Researcher: The target is the BREX-3 system P-loop-containing protein BrxF from Kroppenstedtia.

Target sequence: MNSLLVQLGEKMDQVRSQRHRLIFLVHTEEKKQSLTELLKQLDAVHMNLSLLLSERLKEHPLNKRPLKVGRMVSEIVHQTESETLCFDRIELVFHPDLQQDPLRLFENVSGNKTILVCWPGEYDGSALSYAQPGHPEYIKVPFPQAFVLQI

Starting minibinder: MKSMYDLVKKFVEIEGSELSKEEIEKFLKIFKELEKKYGKEELIKILKKSPALQKLAEFFEKGGYENLEEQIKKNFSPDQLQIFLEYIIYLQ

Predicted starting complex, target first:
Amino acid sequence: MNSLLVQLGEKMDQVRSQRHRLIFLVHTEEKKQSLTELLKQLDAVHMNLSLLLSERLKEHPLNKRPLKVGRMVSEIVHQTESETLCFDRIELVFHPDLQQDPLRLFENVSGNKTILVCWPGEYDGSALSYAQPGHPEYIKVPFPQAFVLQI
Amino acid sequence: MKSMYDLVKKFVEIEGSELSKEEIEKFLKIFKELEKKYGKEELIKILKKSPALQKLAEFFEKGGYENLEEQIKKNFSPDQLQIFLEYIIYLQ
């Protein structure tokens, strides 16, 4: 019987052969503390993405922010020496004003390093989702189950 | 603006599973300033644009609590209030 840590380790081994070394850690609000404890056991740099982006984006006019997010995330990944990064608190990425495709955003920085993303939405066995249909932040995107860990 | 950012940054750097009285007081001060800036109804609409803030928006929309600080401590974690504050930095 495998623990979440063993399962995550197996996925991290498997993802090394992928074009995008990207794994989503899907969690509810109730399971957030369990996720935090899991992450402390990893040799990974843990980053609060919403805070990092908000403090950088506030220096730019609203209409320029969508064009800056990708570069800002890329710079954060480049400046970090660890082989594994974990982006936590990603909710700002869903903000309509930023006009981001969250999956592409993380794919673009996961070529040479393993990127773990704490996903505060849902996974239904075939697709990641956040919010509800009709909501301004709603998204649903296909993603392979092999690289999703439900917390 | 920079003062608001500094307050939020200090709040977000506090780790723990439960809200302290000091944290709740700081949060309420910030929330009251935002109510003055936007008005209660408009602030609630802004918060409802995000699923992460929906519970907080509904809590304040309902109102009428006998002991507001105790109800906040009972209903919210530090993480949930920190997400709100991170959005406020962005909205500045």

Modeller: All structures and binding changes here are computed predictions, not observations.

Researcher: I can only afford variants that improve binding. Does P51->A qualify?

Modeller: It does; predicted binding rises greatly. In the binder's fourth helix, alanine keeps proline's packing against target Y130 and A131 and adds a backbone hydrogen bond to target E137, plausibly because it has the amide hydrogen proline lacks. This becomes the reference.

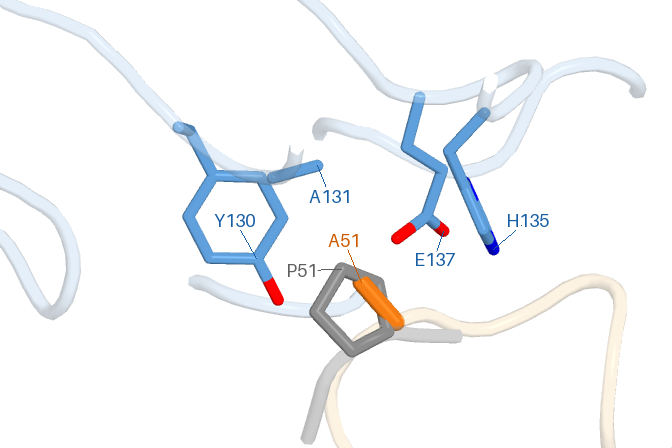
P51->A beside target Y130, A131, H135 and E137, with the old side chain gray, the new orange and target residues blue. These views use one predicted model apiece and draw its polar contacts as dashes; the text follows the consensus of the predictions, so the two can differ.

Researcher: Were the binder to carry A51->V/Q54->F/Y90->W, how would it fare?

Modeller: Likely far worse than the reference. V51 retains alanine's contacts, and F54 finds no steady partner. In the sixth helix, W90 trades target L57 for K58 and H95. The larger ring may fit less well, though the mutations cannot be separated.

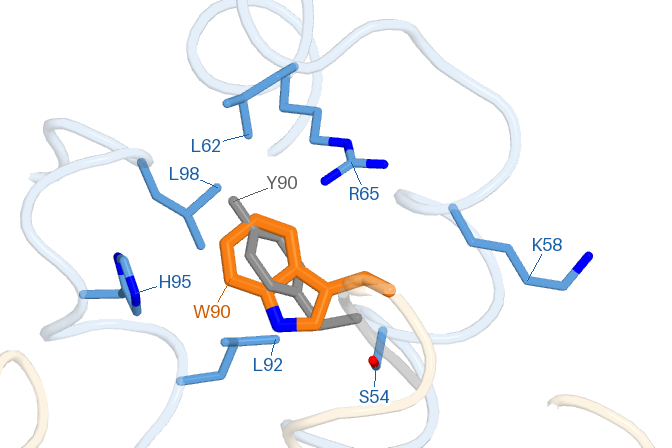
Y90->W among target S54, K58, R65, L92 and L98.

Researcher: Does K48->T/S50->Y/I83->Y bind more tightly or more loosely?

Modeller: Much more loosely, by prediction. T48 keeps the backbone hydrogen bond to target H135, and Y83 reaches target E91. Y50 engages target H95, which binder Y87 loses, so the new ring may displace an existing partner.

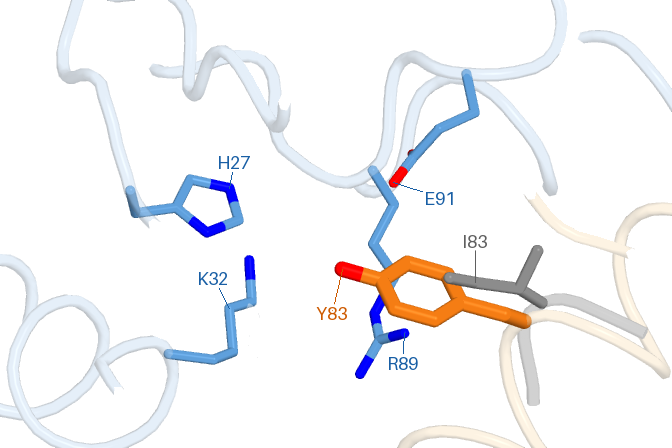
I83->Y near target R89 and E91.

Researcher: We are deciding what to keep. Should Y87->L/Y90->E bind worse?

Modeller: Yes, it is predicted to be worse. L87 cannot make tyrosine's hydrogen bond to target H95, and E90 gives up packing against target S54, L57 and R65. A carboxylate probably suits this leucine-rich patch poorly.

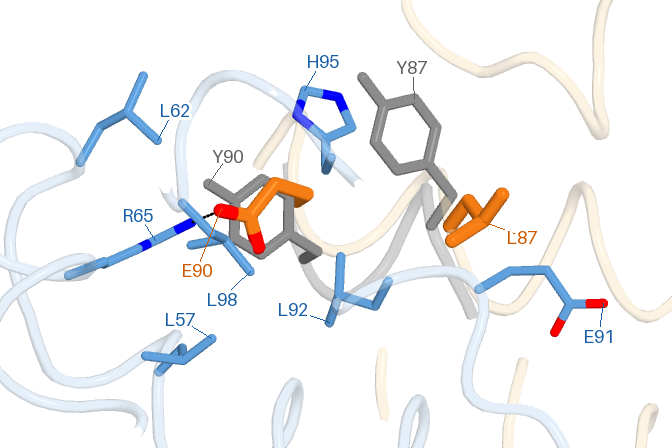
Y87->L/Y90->E near target L57, R65, L92 and H95.

Researcher: With Y5->H/A52->L, would the binder hold on more firmly?

Modeller: No, far less firmly in the model. In the first helix, H5 only grazes target K58, where tyrosine rests against it. L52 loses alanine's contact with target E91, perhaps for lack of room.

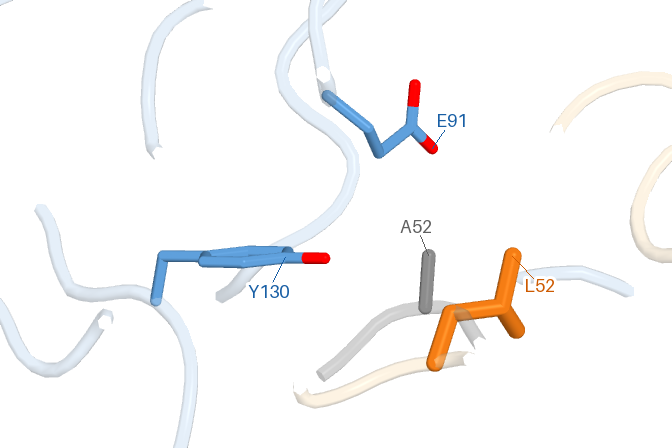
A52->L beside target E91 and Y130.

Researcher: Does S50->F/A52->P/Y90->F qualify as an improvement?

Modeller: It doesn't; computed binding drops sharply. F50 gains packing on target E91, L92 and H95, but binder A51 leaves target Y130 and A131, and F90 leaves target S54. The bulky loop residue or the proline may distort the start of the fourth helix.

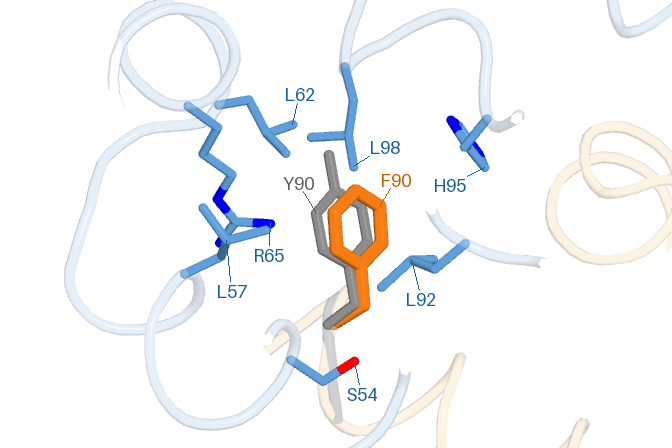
Y90->F among target S54, L57, R65 and L92.

Researcher: How would K9->E/I89->Y/Y90->F compare with the reference?

Modeller: Likely worse. Reversing the charge at binder position 9 removes a salt bridge to target E55. Y89 extends to target K58, while F90 again loses target S54. The lost charge pair is a plausible cause, but is not isolated.

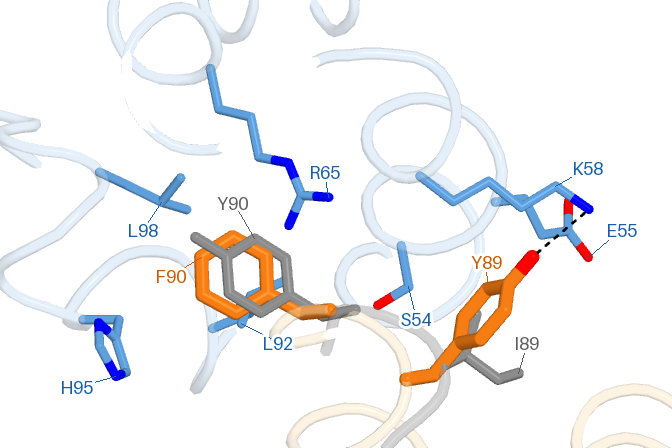
I89->Y/Y90->F near target S54, E55, K58 and R65.

Researcher: Is binding tighter or looser with A52->M/D79->E?

Modeller: Predicted to be far looser. M52 adds contact with target Y130. The longer E79 swaps a salt bridge with target R89 for one with K32 and approaches target E91, where like charges may repel.

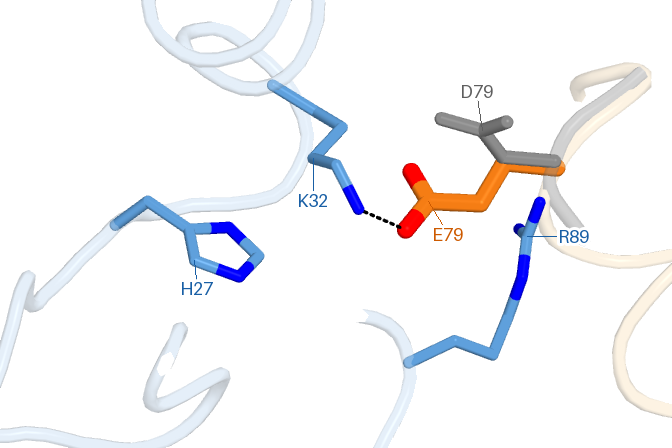
D79->E near target K32 and R89.

Researcher: Should we expect Q82->M/Y90->N to bind worse?

Modeller: Yes, much worse in the prediction. M82 lies against target R89 as glutamine does. N90 hydrogen-bonds to target S54 but stops packing on L57, R65 and L98, suggesting that a small polar group cannot replace the ring.

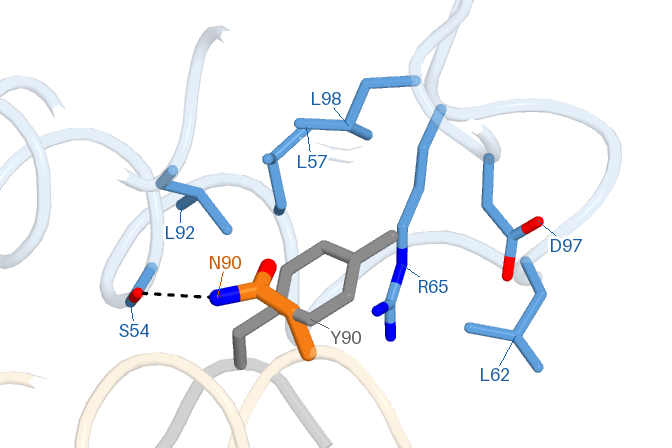
Y90->N among target S54, L57, R65 and L98.

Researcher: Would I89->T give a firmer hold?

Modeller: No, the modelled hold is weaker. Threonine touches the same target helix residues, S54 and E55, so the contacts alone don't explain it. Its smaller, more polar side chain presumably buries less hydrophobic surface.

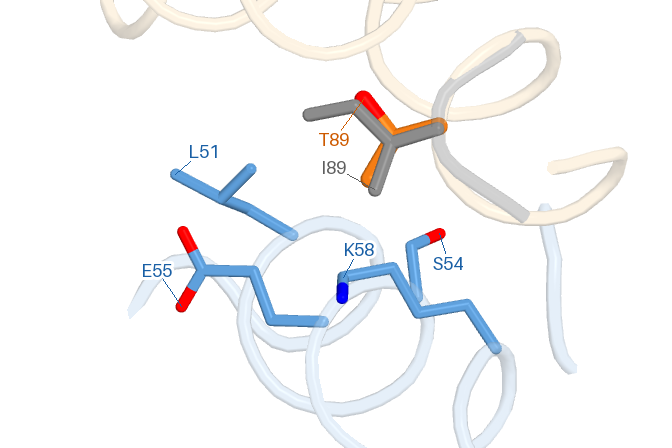
I89->T against target S54 and E55.

Researcher: Does A51->Q/K55->M/Q82->E earn a place in my budget?

Modeller: It doesn't; predicted binding falls. Q51 preserves alanine's contacts, M55 has no lasting partner, and E82 forms a salt bridge with target R89. Binder A52 slips off target E91, but no cause is clear.

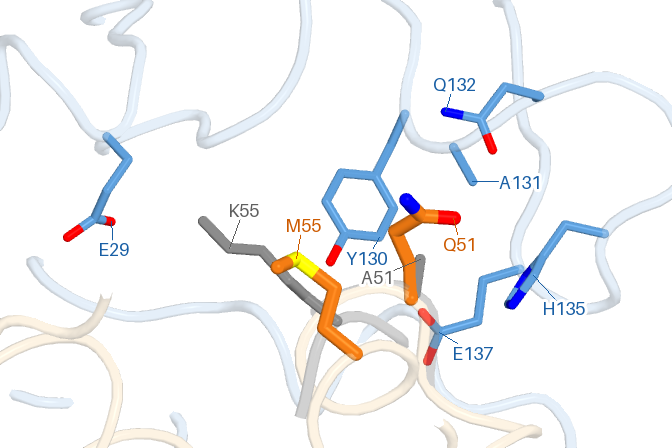
A51->Q/K55->M near target E29, Y130, A131 and E137.

Researcher: How would a binder carrying S50->D/I83->A fare?

Modeller: Likely far worse than the reference. D50 puts a negative charge beside target E137, and A83 loses most of isoleucine's packing on target R89. Repulsion and lost burial could both contribute.

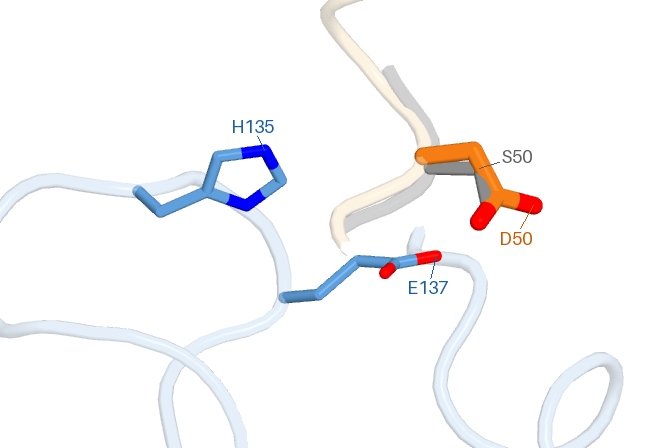
S50->D near target H135 and E137.

Researcher: Does Q80->A/Y90->E tighten or loosen binding?

Modeller: It loosens predicted binding greatly. A80 drops the hydrogen bond to target E29. E90 gains a salt bridge with target R65 but abandons S54, L57 and L98, and the charge pair seems a poor substitute for aromatic packing.

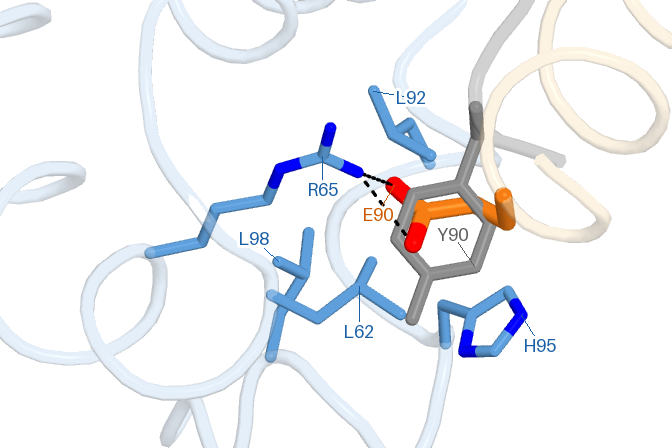
Y90->E near target R65, L92 and L98, with the old binder laid onto the new pose.

Researcher: Should S50->A/K55->Y bind worse than the reference?

Modeller: Yes, far worse by prediction. Both original residues only brush the target, S50 at H135 and E137, and K55 at E29. The variant cannot be placed reliably, so its contacts offer no explanation.

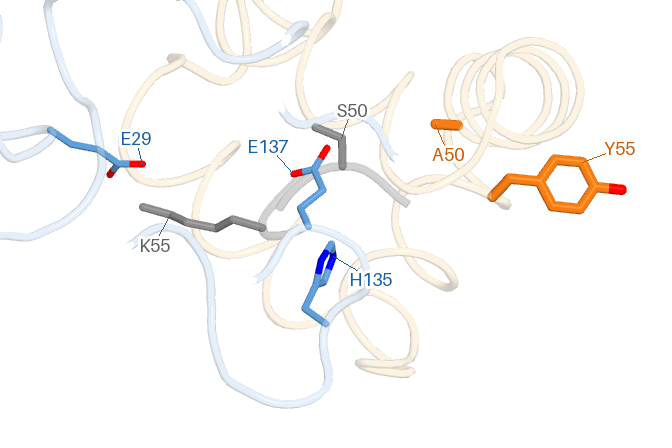
S50->A/K55->Y near target E29, H135 and E137, with the variant laid onto the earlier design's pose.

Researcher: Had the binder carried A52->N, would it hold more firmly?

Modeller: No, less firmly in the model. Asparagine scarcely reaches target E91, which alanine packs against, and neighbouring binder A51 shifts from target A131 to H135. This single mutation suggests the site prefers a small side chain.

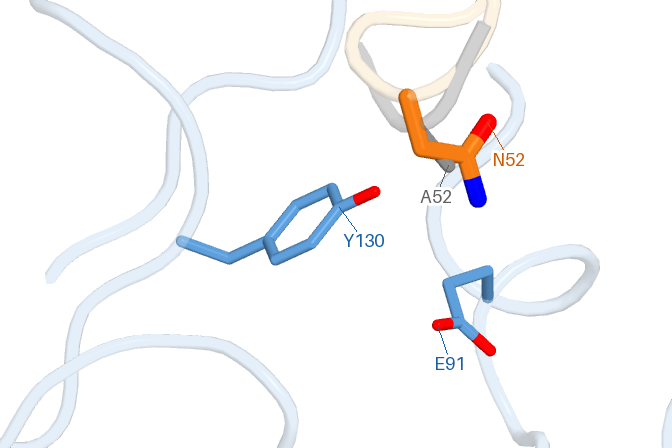
A52->N beside target E91 and Y130.

Researcher: Does L19->F/K48->F qualify as a gain?

Modeller: It does; predicted binding goes up. Loop position 19 has no steady target contact either way, and F48, in the third helix, keeps lysine's backbone hydrogen bond to target H135. The contacts don't explain the gain. Both mutations join P51->A in the reference.

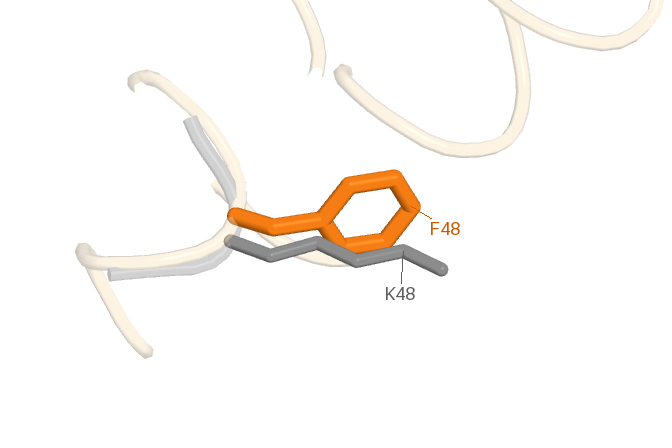
K48->F, with no target residue close enough to draw.

Researcher: Were we to add A51->I/Y90->A, how would it compare?

Modeller: Likely far worse, with no dependable pose. Alanine removes the ring that lies against target L57, L62, R65, L92 and L98, while isoleucine might crowd target Y130. Both explanations remain guesses.

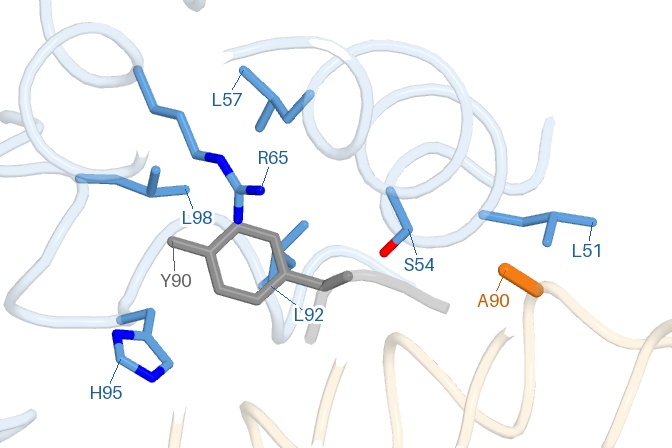
Y90->A near target L57, R65, L92 and L98, with the variant laid onto the earlier design's pose.

Researcher: Does Q80->R/I83->L/E86->S bind more tightly or more loosely?

Modeller: More tightly, by prediction. Along the sixth helix, R80 forms a salt bridge with target E91, and L83 packs on that residue, which isoleucine only skims. S86 exchanges glutamate's hydrogen bond to target N48 for one to the L51 backbone. Binder D79 also pairs with target K32. Better charge matching may help, though no mutation can be credited alone. All three are kept.

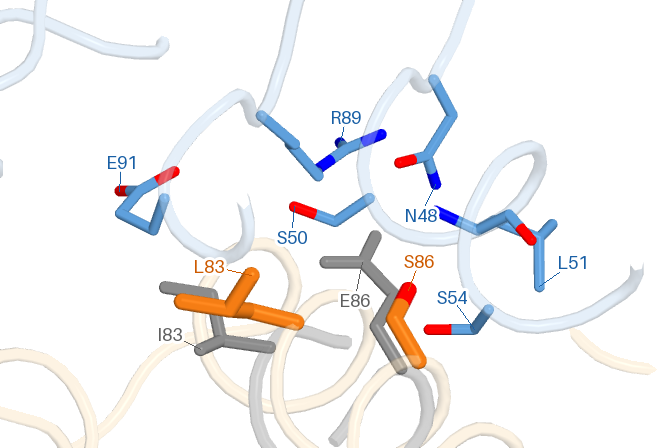
I83->L/E86->S near target N48, S50, L51, R89 and E91.

Researcher: Which design is best overall?

Modeller: The one combining L19->F/K48->F/P51->A/Q80->R/I83->L/E86->S. It has a confidently modelled interface and is predicted to bind far better than the start.

Final sequence: MKSMYDLVKKFVEIEGSEFSKEEIEKFLKIFKELEKKYGKEELIKILFKSAALQKLAEFFEKGGYENLEEQIKKNFSPDRLQLFLSYIIYLQ

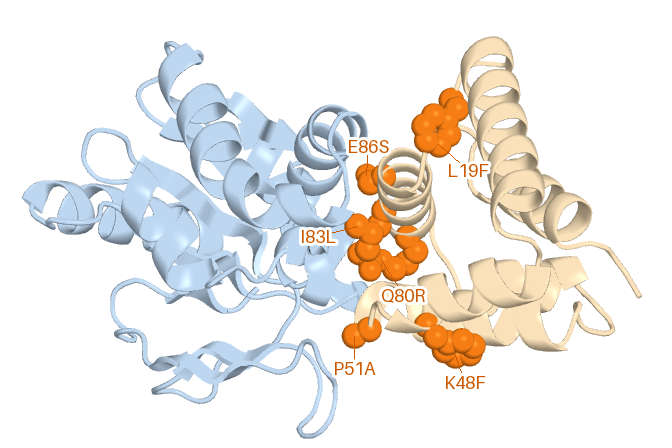
The final complex, target pale blue and binder pale orange, with side chains changed from the start as orange spheres.

Researcher: What does this target want from a binder?

Modeller: The predictions favor small residues at binder positions 51 and 52, with a backbone at 51 able to hydrogen-bond to target E137. In the sixth helix they favor hydrophobic I89 against target S54 and E55, Y87 beside target H95, and Y90 across target L57, R65, L92 and L98. Every variant replacing Y90 fares worse, though always with other mutations present.

Around that core, the best design places acidic D79 by target K32 and R89, basic R80 and hydrophobic L83 by target E91, and small, polar S86 by target L51. The predictions disfavor proline at 51 and a smaller, polar residue at 89. Less certainly, they argue against enlarging 52, replacing S50, or bringing acids close to target E91 and E137.